# Side-chain swaps in a nanobody against a SUKH-3 immunity protein

The starting design was a 119-residue nanobody modelled against an Actinomycetes SUKH-3 immunity protein from a toxin-antitoxin system. All structures and binding outcomes here were computed from modelled interfaces, not measured.

Target sequence: MAENDADALKLLHELDDPEWIEWPRGYDPRKTGRLFADLLARLNVAFESLCVSEQDVQDSSEYGRITIPDKATIAGTRIVVCVSKFGSLALICADNPRAYLGTEEAQQEGVLDATDLATTRAALTGLGYVVIPEELIENEYEGQTLLRTPGQRVSWWDRYFGER

Starting nanobody: EVQLLESGGGLVQPGGSLRLSCAASGRDISDLRMAWFRQAPGKERELVSEINWYGSEYYADSVKGRFTISRDNSKNTLYLQMNSLKPEDTAVYYCNARDWEDNKIVAYWGQGTLVTVSS

Modelled complex:
């Protein structure tokens, strides 16, 4: 069962420290990377396919992405899993991140099958990732961290998955 | 409230070109995340190209190198230049805009413009 939006939003605020812009306090890239490798292995098994992984570049709060190829999904549209350096936060995105207003819209449009969503979520939660609804992460940022030029409006995506 | 009106669709032979336009009203498109989607008969709607809030461009693999998204802020209009068109590009093309209302993401859609690529 997915946590409700209020609990997720509370976590986003709890993780938000203005002194931790690109990495959280105490960030351990070896531990993060091992968990990410375990996720890749689980998804490869679950989808019987070689998923493509992309690991973090400098100056990003996103750790990396795993792409489940279109040929392995029921809907025939790839699934992209995004992993943050913060809080083991993860997103499940259809096609390309931010292409839809979350998994609900993606399912309504027929580009994300409910079974594939459940399989992907189970792999993430089984490793201790916290899956955040993509539509929630796309909402406007309400915290205190200065992420961009003053006056530019930013999202929670920019806080936890954004590039500098 | 954002209103979007697409134009520029039509019949074109394979290898041909078309330019789609999306005239926006209600908001400056420079403040919006703008995109083109398409839907072929009997298929799901798919993202074709996008300009995000910061001007970065995205293209689906199937159209990379052939399509170019752009905008003209003075005309409040989004464009999609489509070159080297293929029969597989036949679809209704939709303009999409995203904005924040009370800190929540919302989406607006145009009614679409038909592109047919056939000999």
């Amino acid at each position: 069962m997915a946590e409700n939006d209020a609990d997720a939003l509370k976590l986003l605020h709890e993780l938000d420290d203005p002194e931790w812009i690109e990495w959280p306090r105490g960030y351990d890239p070896r531990k993060t990377g091992r968990l990410f490798a375990d996720l890749l292995a689980r998804l490869n098994v679950a989808f019987e396919s070689l998923c493509v992984s992309e690991q973090d570049v400098q100056d990003s709060s996103e750790y990396g992405r795993i792409t489940i190829p279109d040929k392995a999904t029921i809907a025939g549209t790839r699934i992209v899993v995004c992993v943050s350096k913060f809080g083991s936060l993860a997103l499940i995105c259809a096609d390309n991140p931010r292409a839809y207003l979350g998994t609900e819209e993606a399912q309504q449009e027929g580009v994300l099958d409910a079974t594939d969503l459940a399989t992907t979520r189970a792999a993430l939660t089984g490793l201790g990732y916290v899956v955040i609804p993509e539509e929630l992460i796309e909402n406007e940022y309400e915290g205190q961290t200065l992420l961009r030029t003053p006056g530019q409006r930013v999202s929670w995506w920019d806080r936890y998955f954004g590039e500098r | 409230e954002v209103q979007l009106l697409e134009s520029g669709g039509g019949l074109v032979q394979p290898g041909g070109s078309l330019r789609l336009s999306c005239a926006a009203s209600g908001r400056d498109i420079s403040d919006l995340r703008m995109a083109w989607f398409r839907q072929a008969p009997g298929k799901e709607r798919e993202l074709v190209s996008e300009i995000n809030w910061y001007g970065s461009e995205y293209y689906a693999d199937s159209v990379k190198g052939r399509f170019t998204i752009s905008r003209d802020n003075s005309k409040n209009t989004l464009y999609l230049q489509m070159n080297s068109l293929k029969p597989e590009d036949t679809a209704v093309y939709y303009c999409n805009a995203r904005d924040w209302e009370d800190n929540k993401i919302v989406a607006y859609w145009g009614q679409g413009t038909l592109v047919t690529v056939s000999s």

Numbering runs sequentially along each chain, not by an antibody scheme. The nanobody sat mainly on target loops. Its CDR3 lay along target E138 to E142, with binder W100 also reaching target R153 to S155. In CDR1, R33 met target R98 and E138; in CDR2, Y54 hydrogen-bonded to target D158. Each mutant was made from, and compared with, the best design so far, called the reference.

## 1. E50->Q

Binder E50, in CDR2, only grazed target R98. In short, E50->Q likely made binding far worse. The mutant could not be placed reliably, leaving no contacts to explain the cost of removing this charge.

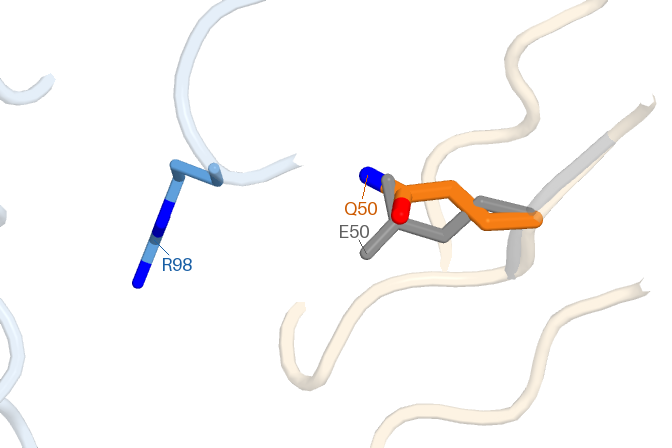
E50->Q overlaid on the reference pose near target R98, with the old side chain gray, the new one orange and target residues blue. The close-ups each come from a single predicted structure, whose polar contacts are dashed; some don't hold up in repeat predictions, and the text doesn't count them.

## 2. I105->Y

Binder I105, in CDR3, rested against target L101 and E138, and its backbone hydrogen-bonded to target N139. I105->Y was predicted to render the nanobody far less potent at binding than the reference. No dependable pose emerged; the aromatic ring may have been too bulky here.

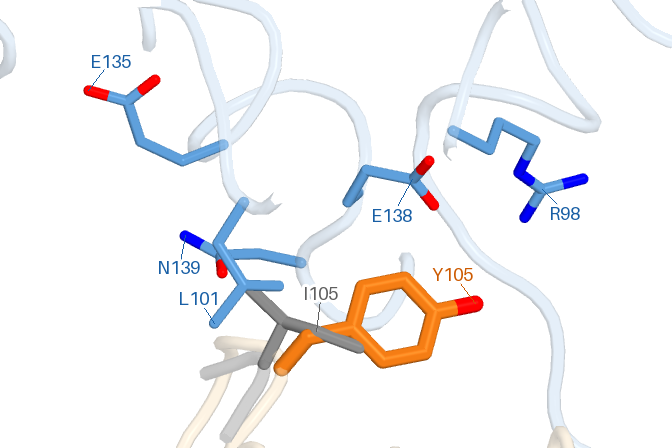
I105->Y overlaid on the reference pose near target L101, E138 and N139.

## 3. L32->R and E50->Q

Binder L32, in CDR1, had no consistent target contact, while E50 brushed target R98. This mutant's predicted engagement with the target faded sharply. Its placement was uncertain, and the arginine evidently did not offset E50->Q.

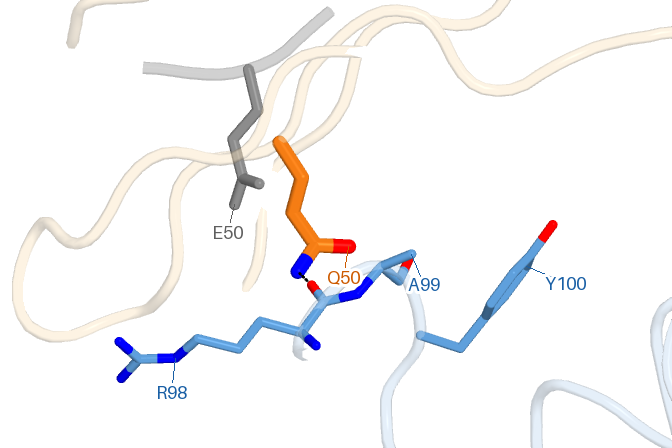
E50->Q with target R98, A99 and Y100.

## 4. I105->P and V106->G

In CDR3, I105 lay against target L101 and E138 and bonded to N139, while V106 skimmed target L101. The mutant's modelled grip loosened, and no clear pose was found. Proline lacks a backbone hydrogen-bond donor and glycine adds flexibility, so either could have unsettled the loop.

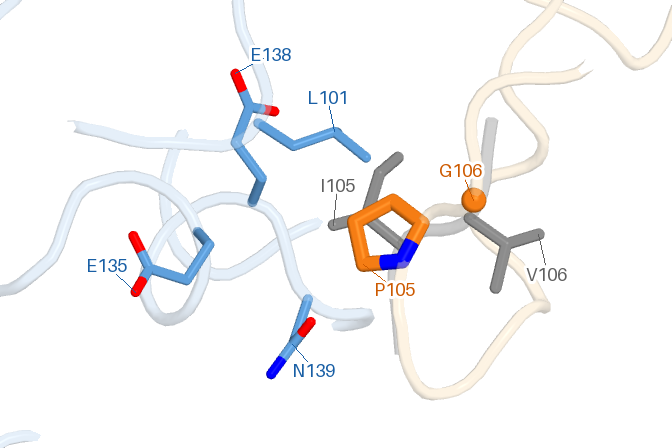
I105->P and V106->G overlaid on the reference pose near target L101, E138 and N139.

## 5. L32->R and I105->A

Binder L32 had no regular partner, whereas I105 touched target L101, E138 and N139. The predicted consequence of these swaps was strengthened binding, and the mutant became the reference.

Binder A105 kept the contact with target E138 and the backbone bond to N139. Binder R32 gained only a like-charged neighbour, target R153, and binder N103 lost touch with target E142. These contacts did not explain the gain. A smaller residue at 105 may have eased the loop's fit, but neither swap was tested alone.

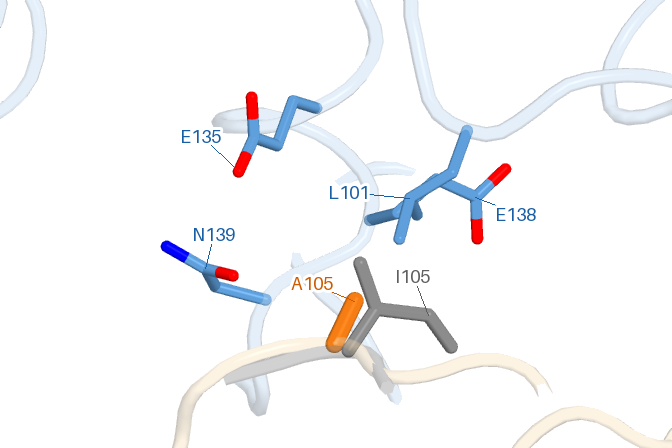
I105->A with target L101, E138 and N139.

## 6. R32->K and A105->L

Binder R32 lay near target R153, and A105 met target E138 and N139. Taken together, the swaps appeared to strongly disfavor binding in the model. No reliable pose resulted. Since lysine preserved the charge, renewed bulk at 105 was a plausible but unproven cause.

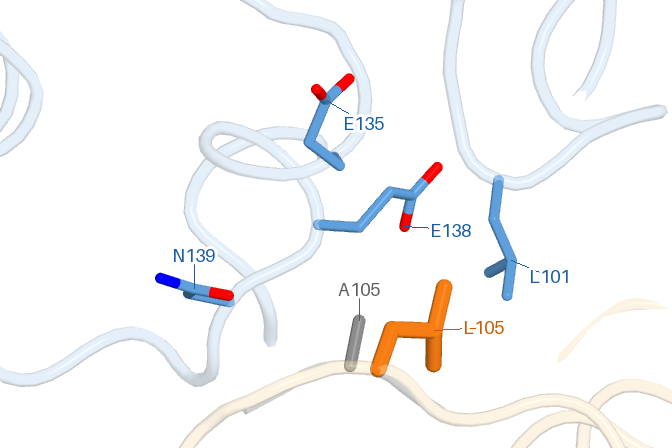
A105->L with target L101, E138 and N139.

## 7. E50->Q

In the current reference, binder E50 made only glancing contact with target N96 and P97. The short prediction for E50->Q was far better binding, and the swap was carried forward.

Q50 hydrogen-bonded to the target backbone at P97 and A99. Binder R33 gained a bond to the backbone of target A99, and framework R45 formed a salt bridge with target E109. Unlike charged glutamate, glutamine can donate hydrogen bonds to backbone carbonyls, which probably suited this loop. Yet the same swap had fared badly in mutants 1 and 3. Mutant 3 differed from this one only in retaining I105, suggesting that alanine there allowed the fit Q50 needed.

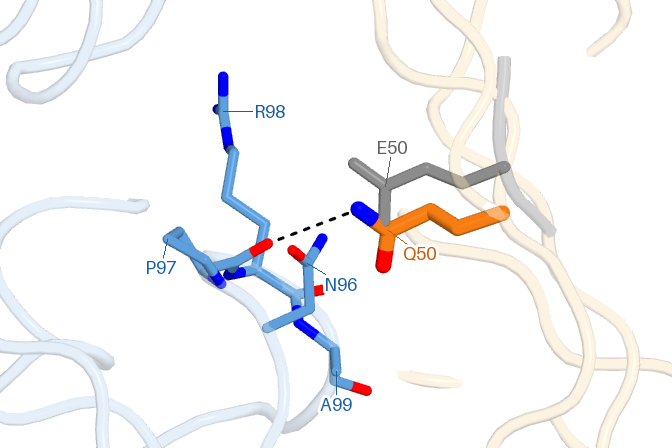
E50->Q with target N96, P97, R98 and A99.

## 8. Y58->R and R98->G

Binder Y58, in CDR2, leaned on target R78 and N96. Binder R98, in CDR3, touched target L101 and bonded to the backbone of target R98. The pair was expected to leave the nanobody much less potent at binding. The pose was unresolved; repulsion from target R78 or loss of the CDR3 side chain could each have contributed.

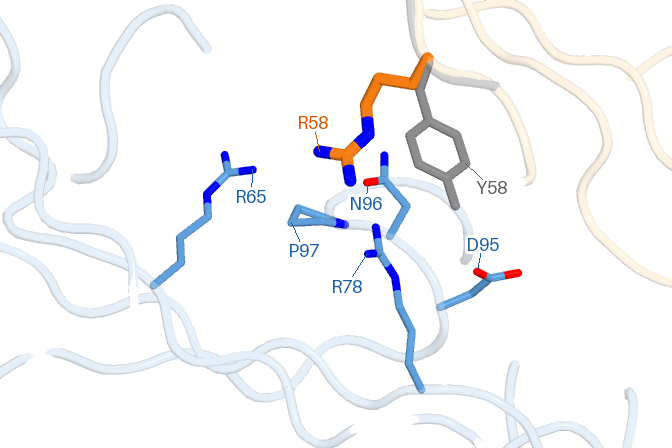
Y58->R overlaid on the reference pose near target R78 and N96.

## 9. W100->N and K104->H

Binder W100 bonded to the backbone of target E138 and spread across target N139, E140 and R153 to S155. Binder K104 scarcely reached target N139. Predicted engagement fell steeply. N100 kept the hydrogen bond but packed only against target E140, while H104 remained peripheral. Losing the broad indole ring was the likeliest cause.

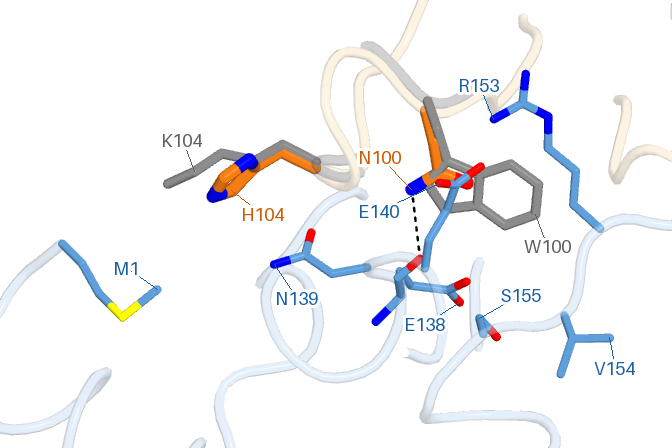
W100->N and K104->H with target E138 to E140 and R153 to S155.

## 10. W53->Y and Y54->F

In CDR2, W53 rested on target R98, while Y54 touched target R148 and bonded to D158. The computed grip neither tightened nor loosened appreciably, so the reference stood. Y53 still met target R98. F54 lost the hydrogen bond but added contact with target V154, and binder Q50 gained a bond to target N96, perhaps compensating.

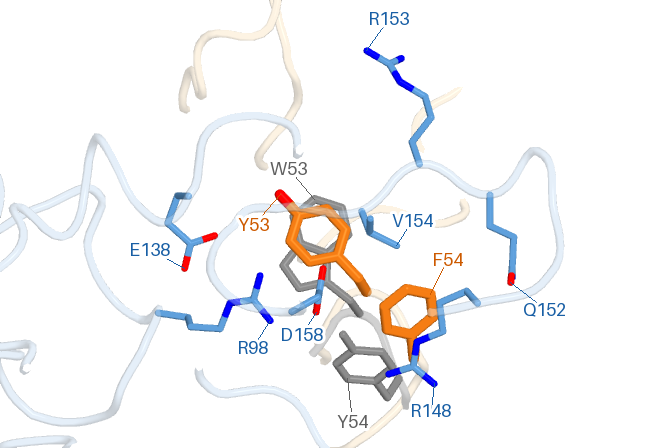
W53->Y and Y54->F with target R98, R148, V154 and D158.

## 11. W100->M

Binder W100 bridged target E138 to E140 and R153 to S155. The expected consequence of W100->M was weakened binding. Methionine reached target E140, R153 and S155 but lost N139, V154 and the bond to E138. A flexible hydrophobic chain apparently replaced only part of what the indole supplied.

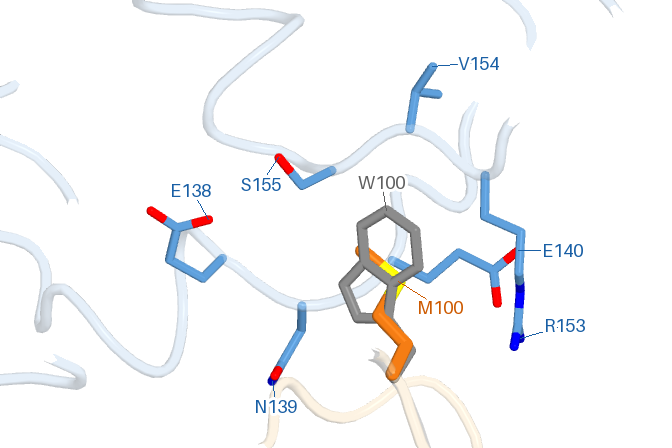
W100->M with target E138 to E140 and R153 to S155.

## 12. Y54->F and N103->E

Binder Y54 contacted target R148 and D158, and N103, in CDR3, paired backbone to backbone with target E140. Jointly, the swaps were predicted to disfavor binding heavily. The pose shifted, and neither new residue held a lasting contact. Because Y54->F had been tolerated in mutant 10, repulsion between E103 and target E140 and E142 seemed the likelier cause.

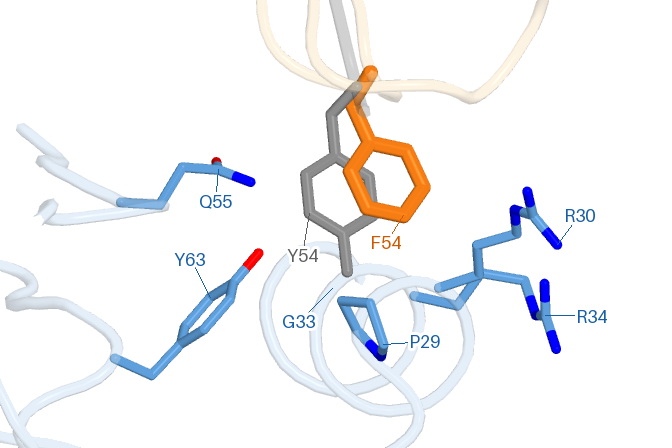
Y54->F with the reference overlaid on the new pose, near target P29, R30, R34 and Y63.

## 13. W53->Y and N103->K

Binder W53 lay against target R98, and N103 against target E140. In brief, predicted binding was about unchanged, and neither swap was kept. Y53 preserved its contact, while K103 retained the backbone bond and added a salt bridge to target E142. That bridge brought no evident net gain.

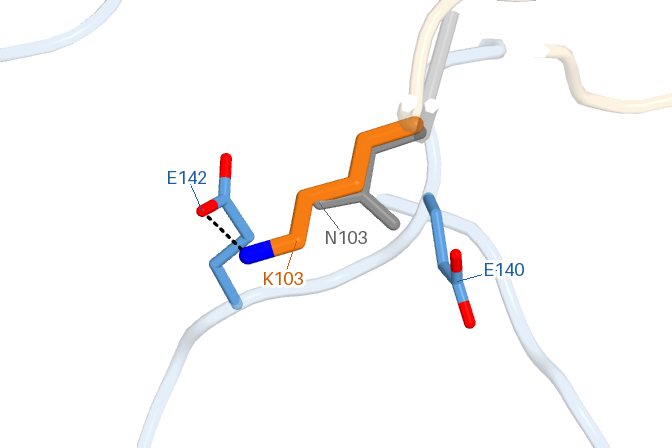
N103->K with target E140 and E142.

## 14. A105->W and A107->I

In CDR3, A105 touched target L101, E138 and N139, and A107 grazed target L101 and E105. The modelled grip loosened greatly, with no trustworthy pose. Crowding at binder position 105 would fit the earlier mutants, although A107->I could have shared the cost.

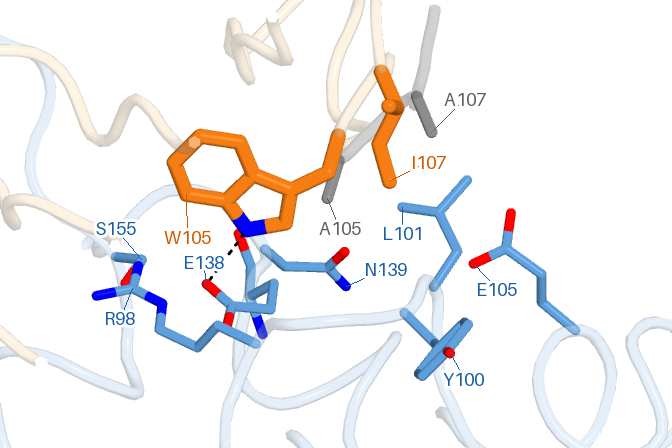
A105->W and A107->I with target L101, E105, E138 and N139.

## 15. W53->E and N103->K

Binder W53 packed against target R98, and N103 bonded to target E140. Taken as a pair, the swaps appeared to favor binding in the model, and both were kept.

E53 formed a salt bridge with target R98 and touched R148, despite lying near the target's acidic D158. K103 again bridged to target E142, and binder S56 gained a hydrogen bond to target E163. Mutant 13 differed only at position 53, which pointed to glutamate as the decisive change, at least alongside K103.

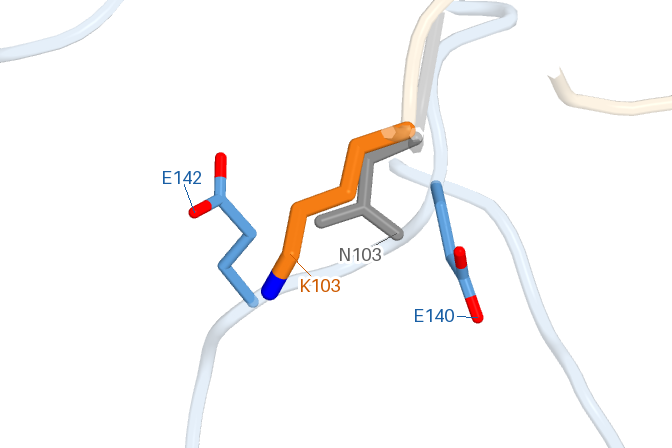
N103->K with target E140 and E142.

## The final design and the target's preferences

Mutant 15 was the best overall and was predicted to bind far better than the start. It carried L32->R, E50->Q, W53->E, N103->K and I105->A.

Final nanobody: EVQLLESGGGLVQPGGSLRLSCAASGRDISDRRMAWFRQAPGKERELVSQINEYGSEYYADSVKGRFTISRDNSKNTLYLQMNSLKPEDTAVYYCNARDWEDKKAVAYWGQGTLVTVSS

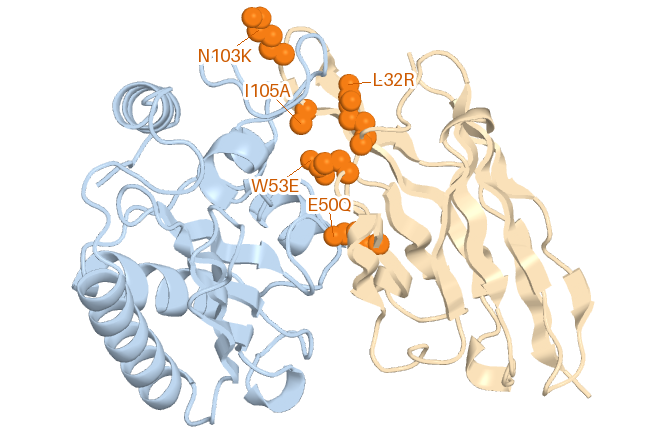
The final complex, with the target pale blue, the binder pale orange and side chains that differ from the start as orange spheres.

The predictions favored a binder that hydrogen-bonded to two stretches of target backbone. Target P97 to Y100 was held by binder R33, R98 and the neutral amide of Q50, which helped only with a small alanine at binder position 105. Target E138 to E140 was held by the broad ring of binder W100 and the backbone of binder positions 103 and 105. Around these, the models favored complementary charges: an acid at binder position 53 facing target R98, accompanied by lysine at 103 facing target E142.

They disfavored replacing binder W100 with smaller side chains or putting bulk at 105. On the weaker evidence of paired swaps, they also argued against proline at 105, an acid at 103, and giving up binder Y58 and R98 together.